Biochemist: The target is adenosylcobinamide kinase from Bacillota.

Target sequence: MVLIIGGAYQGKTEAALEIAGKEPDRVMNRVHEWIRGRMEAGADQDEIRDELFAIAEHRKDMIFVADEIGCGIVPVDAFERKYRETAGRILCDLAKQADEVYRVVAGIPGKIKG

Starting minibinder: SPRVERELEQFRRLSPEQRRRARSFARIFLKAQGIDAPDPDDDSEESNRRLLRQLDPFGLGPVILAYYAAAAARN

Structural biologist: All the structures and binding effects we discuss are predicted by computation, not measured in a laboratory.

Biochemist: In the binder, F29 rests against target M28, and loop residue G34 grazes target R30. Explain what F29Q with G34D does to binding.

Structural biologist: It impairs predicted binding, so we keep the starting design. The complex cannot be modelled reliably. Glutamine may be a poor partner for methionine, or the loop may need glycine's flexibility.

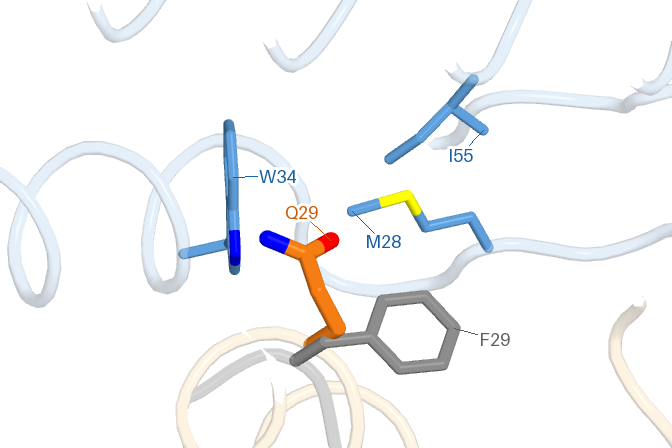
F29Q overlaid on the earlier pose near target M28, W34 and I55, with the old side chain gray, the new one orange and target residues blue. The close-ups each come from a single predicted structure, whose polar contacts are dashed; the discussion ignores those that don't recur across predictions.

Biochemist: Consider F58W with A71R. F58, in the binder's third helix, makes a backbone hydrogen bond to target R59, while A71 has no steady contact. Does the pair raise, lower or preserve binding?

Structural biologist: It raises predicted binding, and both carry forward. W58 keeps that bond, lies against target D25 and hydrogen-bonds to the backbone of target V27, while R71 just brushes target D50. Tryptophan's larger ring and NH donor probably help, though neither substitution is tested alone.

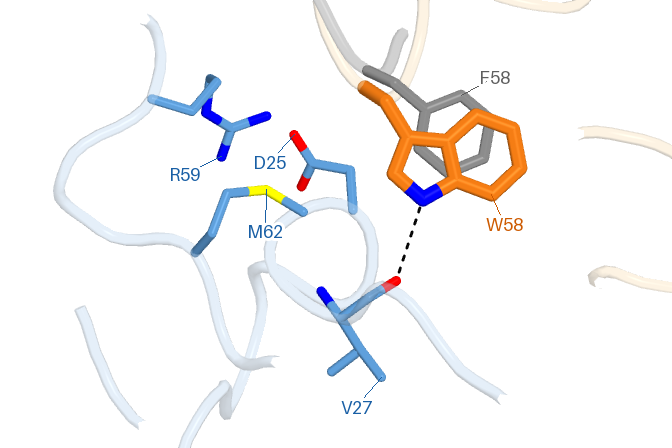
F58W with target D25, V27, R59 and M62.

Biochemist: V63, in the binder's fourth helix, sits against target A54, I55 and H58. Does V63P make a weaker binder?

Structural biologist: Not weaker, just about equivalent in the prediction, and it is not adopted. Proline retains only the H58 contact. The contacts don't explain why losing the others costs so little.

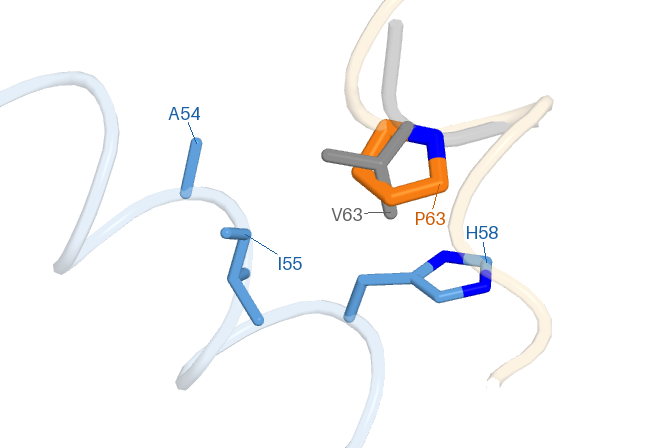
V63P with target A54, I55 and H58.

Biochemist: Binder Q33 touches target N29 and hydrogen-bonds to its backbone, and W58 engages target D25, V27 and R59. Does Q33S with W58E show enhanced affinity over the best design so far?

Structural biologist: No, predicted affinity is greatly diminished, and no dependable arrangement emerges. Serine may be too short to reach the backbone, while glutamate removes the ring and brings negative charge near target D25. Either could be responsible.

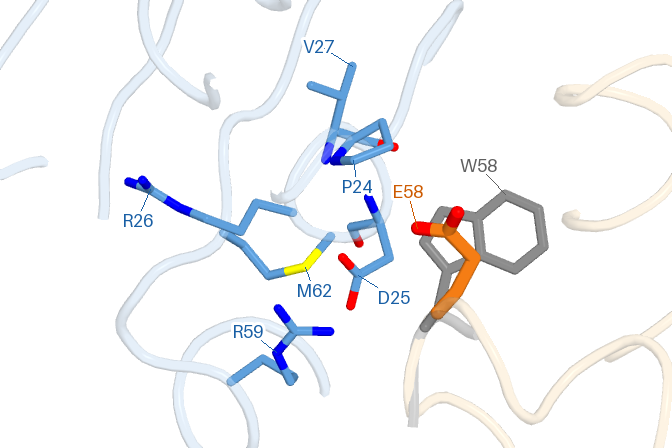
W58E overlaid on the earlier pose near target P24, D25, R26, V27, R59 and M62.

Biochemist: Binder F29 contacts target M28, and L60 contacts target I55. Does F29L with L60Y make the binder stick better?

Structural biologist: No, it makes predicted binding much worse, leaving the binder's placement uncertain. Both positions meet hydrophobic side chains, so shrinking one and enlarging the other may spoil a close fit.

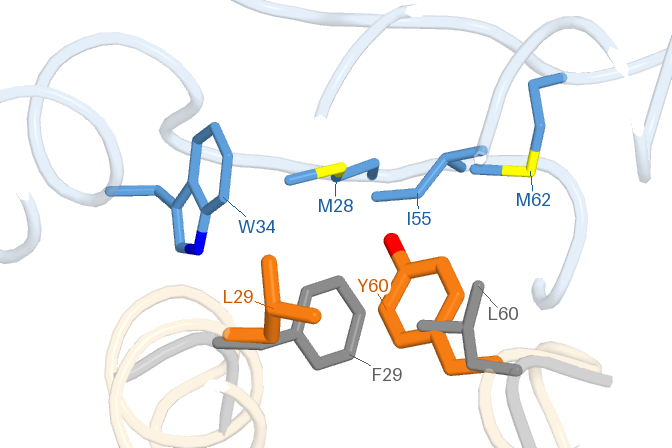
L60Y and F29L overlaid on the earlier pose near target M28, W34, I55 and M62.

Biochemist: Binder P57 lightly touches target D25 and R59, and P62 leans on target H58. Can I order P57A with P62L without worrying about losing binding?

Structural biologist: No, binding is predicted to drop sharply, with no trustworthy model of the complex. Proline restricts the backbone, so replacing these two could loosen the segment carrying binder W58 and L60.

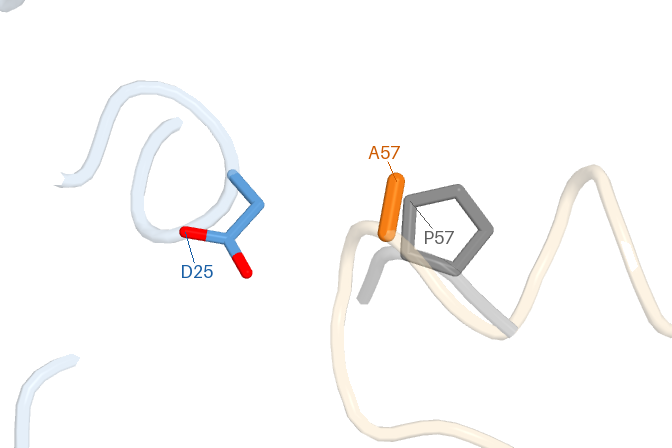
P57A with target D25.

Biochemist: Explain what P62L does alone, replacing only the proline against target H58.

Structural biologist: It leaves predicted binding essentially unchanged, and we retain proline. Leucine makes no lasting contact, so that interaction seems dispensable. This points to P57A, alone or in combination, as the source of the previous loss.

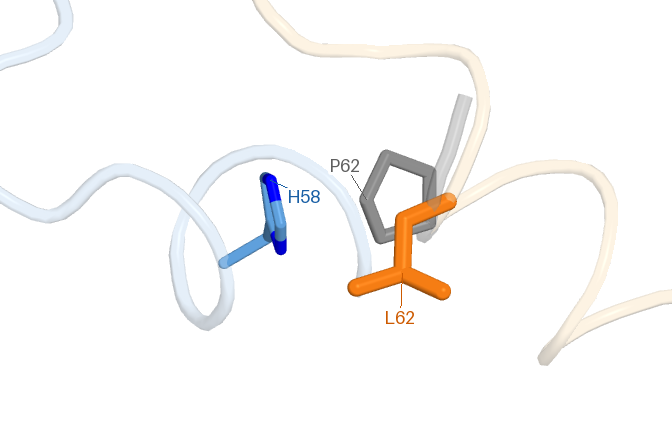
P62L with target H58.

Biochemist: Consider Q33N, at the second-helix residue that bonds to the backbone of target N29. Does it raise, lower or preserve binding?

Structural biologist: It lowers predicted binding. Asparagine only skims target N29, and the hydrogen bond disappears. It offers the same amide on a chain one carbon shorter, so reach appears to matter.

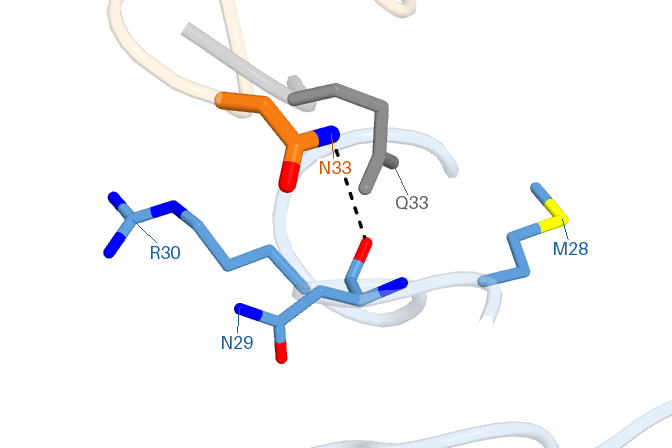
Q33N with target M28, N29 and R30.

Biochemist: Does L60Q, replacing the leucine against target I55, make a weaker binder?

Structural biologist: Yes, a far weaker one by prediction, with no well-defined binding mode. Glutamine is roughly leucine's size, which suggests the trouble is a polar amide against a hydrophobic surface.

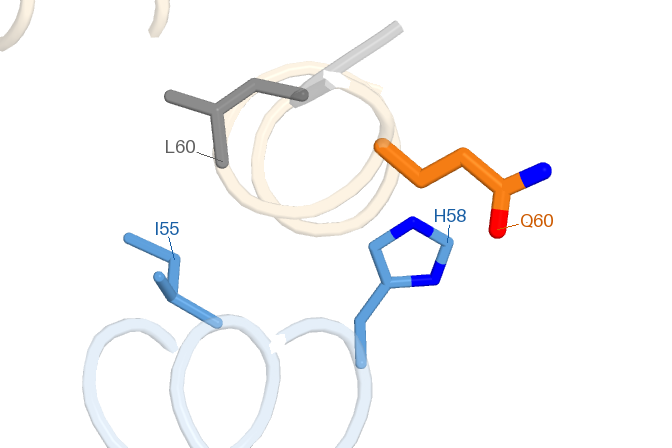
L60Q overlaid on the earlier pose near target I55 and H58.

Biochemist: At that same contact with target I55, does L60H show enhanced affinity over the best design so far?

Structural biologist: No, computed affinity is diminished, though less severely, and the placement is again unreliable. Histidine, glutamine and tyrosine all bring polar groups, and none likely reproduces the fit of leucine's branched hydrocarbon.

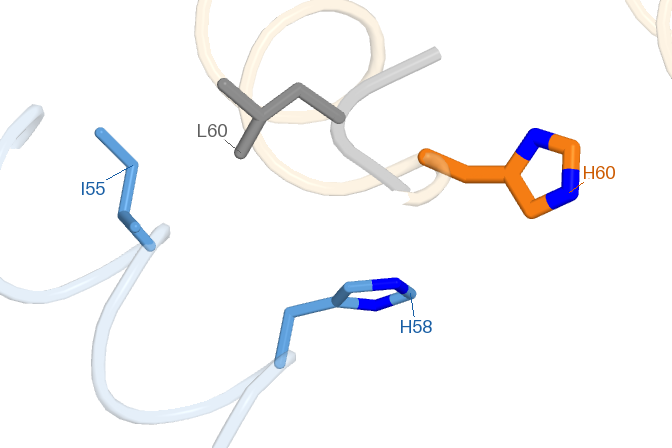
L60H overlaid on the earlier pose near target I55 and H58.

Biochemist: Does Q33K, replacing the glutamine bonded to target N29, make the binder stick better?

Structural biologist: No, it makes predicted binding much worse, and no convincing complex forms. Lysine has ample reach, but its charged tip cannot mimic an amide that both donates and accepts hydrogen bonds. The site seems to need glutamine's length and chemistry together.

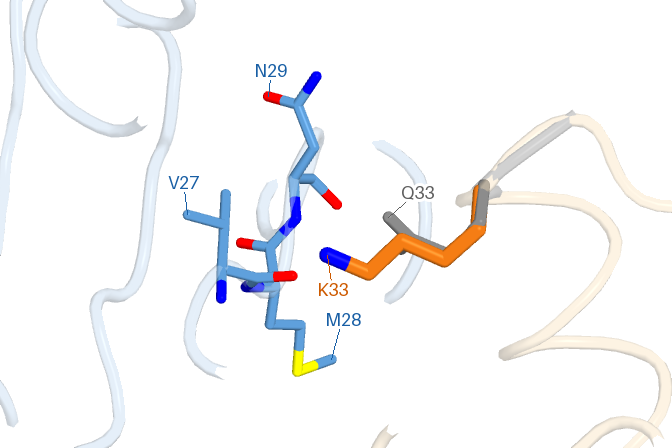
Q33K overlaid on the earlier pose near target V27, M28 and N29.

Biochemist: Binder A32, in the second helix, nestles against target W34. Can I order A32F without worrying about losing binding?

Structural biologist: No, binding is expected to drop, and the modelled position becomes doubtful. The helix probably lies too close to the target here to admit a phenyl ring.

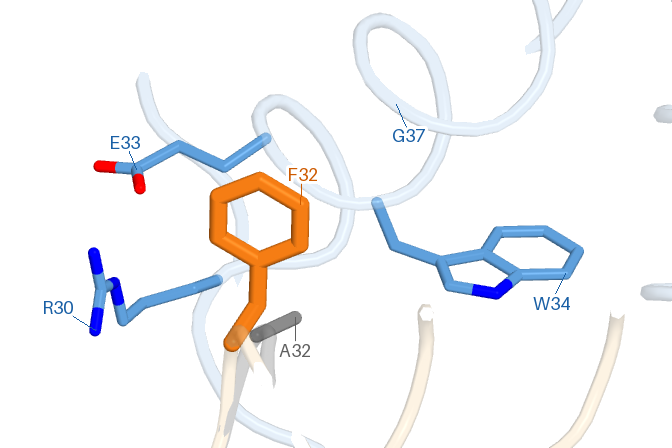
A32F with target R30, E33, W34 and G37.

Biochemist: Explain what W58I does, replacing the tryptophan that meets target D25, V27 and R59.

Structural biologist: It severely impairs predicted binding, and the binder finds no clear seat. Isoleucine is hydrophobic but lacks the flat ring and NH donor. Since phenylalanine is tolerated and the glutamate candidate also fares badly, an aromatic ring looks important.

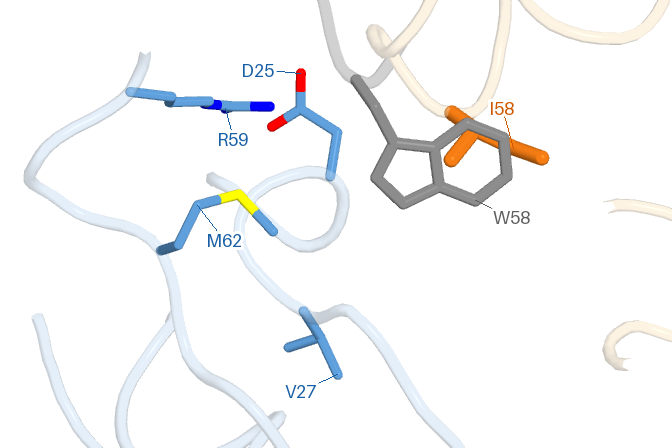
W58I with target D25, V27, R59 and M62.

Biochemist: Consider I28A. This second-helix isoleucine presses against target W34, G37 and R38. Does alanine raise, lower or preserve binding?

Structural biologist: It raises predicted binding, giving the best design so far. Alanine keeps those contacts, and binder S24 gains a hydrogen bond to target R38. Removing bulk may let the helices settle together, or give the arginine room to reach the serine.

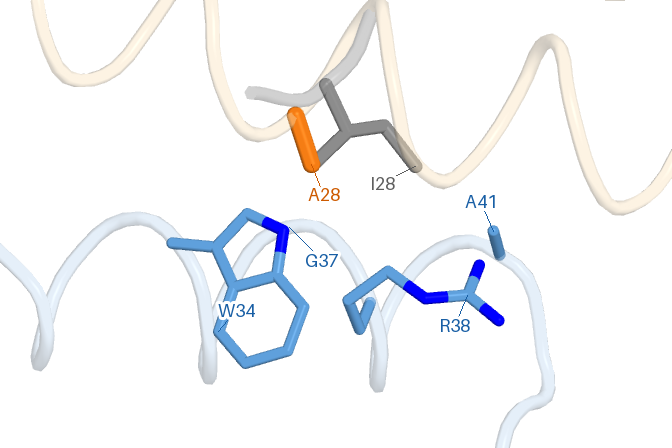
I28A with target W34, G37, R38 and A41.

Biochemist: Binder Y67, in the fourth helix, lies along target D50 and E51. Does Y67H make a weaker binder?

Structural biologist: Not weaker; it is predicted to be stronger, and we keep it. Histidine holds both contacts and adds target A54, although binder Y68 loses a hydrogen bond to target R38. A smaller polar ring may fit this acidic patch better.

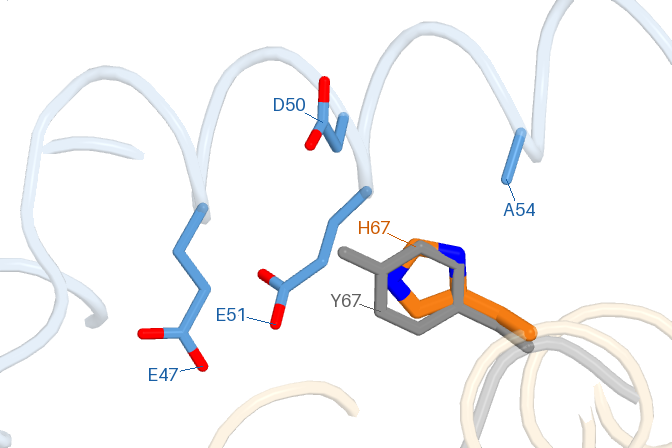
Y67H with target E47, D50, E51 and A54.

Biochemist: R13, in the binder's first helix, has no regular contact with the target. Does R13A show enhanced affinity over the best design so far?

Structural biologist: No, predicted affinity is comparable, so arginine stays. Alanine makes no steady contact either, as suits a position away from the interface.

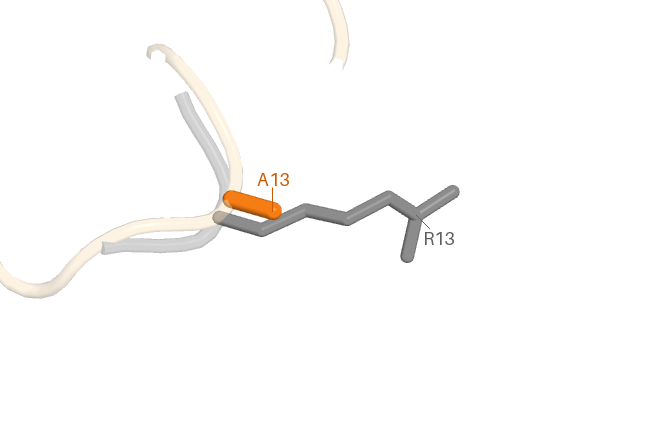
R13A, with no target residue close enough to draw.

Biochemist: Binder loop residues S15 and P40 also lack steady target contacts. Does S15P with P40A make the binder stick better?

Structural biologist: Yes, it improves predicted binding, and both carry forward. Neither new residue engages the target, so contacts don't explain the gain. An effect on loop shape or stiffness is possible, but I cannot assign it to either substitution.

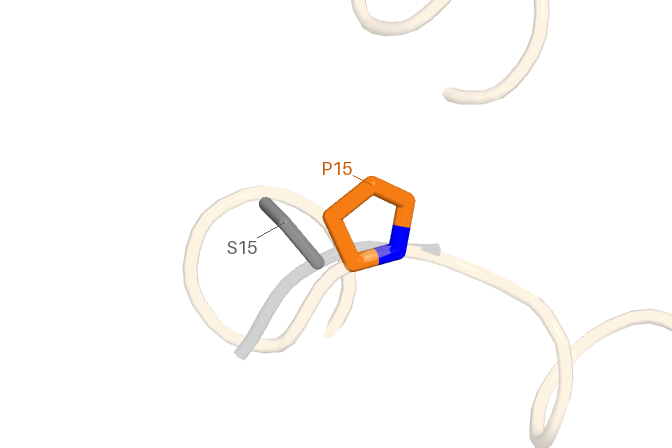
S15P, with no target residue close enough to draw.

Biochemist: Binder A28 meets target W34, G37 and R38, and F29 meets target M28. Can I order A28L with F29R without worrying about losing binding?

Structural biologist: No, predicted binding falls steeply, and the complex is poorly defined. Leucine restores bulk where trimming helps, and arginine puts charge against methionine. Either could do the damage.

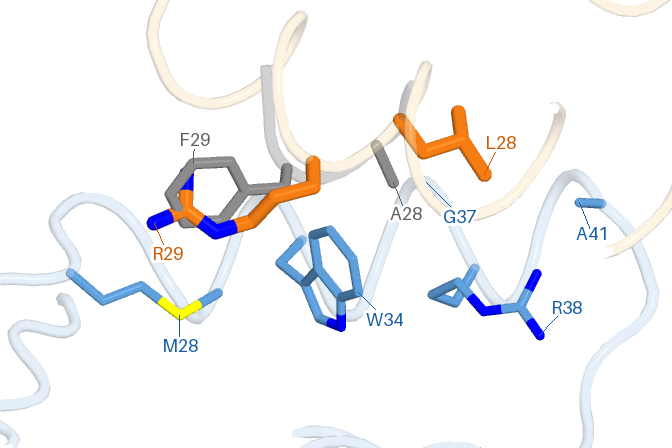
A28L and F29R with target M28, W34, G37, R38 and A41.

Biochemist: In the binder's fourth helix, A66 has no steady contact, while Y68 touches and hydrogen-bonds to target E51. Explain what A66K with Y68F does to binding.

Structural biologist: It enhances predicted binding, and both are kept. F68 still rests against target E51 without the hydrogen bond, K66 makes no lasting contact, and binder A32 gains contact with target R30. The hydroxyl thus seems dispensable. Lysine might complement the acidic surface from a distance, but the two effects cannot be separated.

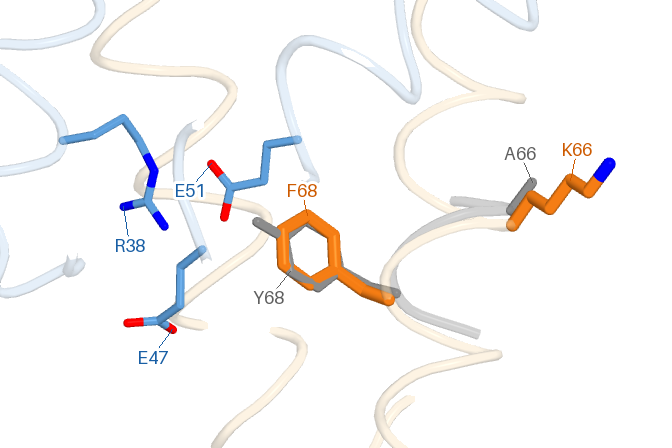
Y68F and A66K with target R38, E47 and E51.

Biochemist: Which design is best overall?

Structural biologist: That last candidate, carrying S15P, I28A, P40A, F58W, A66K, Y67H, Y68F and A71R. Its predicted binding is far better than the starting design's, and its interface is modelled with confidence.

Final sequence: SPRVERELEQFRRLPPEQRRRARSFARAFLKAQGIDAPDADDDSEESNRRLLRQLDPWGLGPVILKHFAARAARN

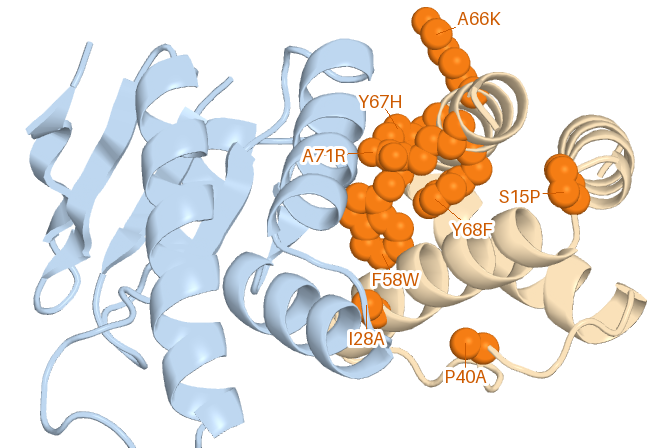
The final complex, with the target pale blue, the binder pale orange and side chains that differ from the start as orange spheres.

Biochemist: What does this target want from a binder?

Structural biologist: The predictions favor hydrophobic coverage of target M28, W34 and I55, supplied by binder F25, F29 and L60, with small residues at binder 28 and 32 beside target W34. Every candidate replacing F29 fares worse, though each includes a second substitution.

They also favor precise bonds to the target's backbone: glutamine at binder 33 for target N29, and an aromatic at binder 58, apparently best as tryptophan, for target V27. Binder R21 forms a salt bridge with target E47, S24 bonds to target R38, and the rings of H67 and F68 lie along target E51. Binder positions 13, 62 and 63 tolerate the substitutions tried.

The predictions argue against bulk at binder 28 or 32, polar groups at 60, shorter or charged side chains at 33, losing the ring at 58, and probably replacing the proline at 57.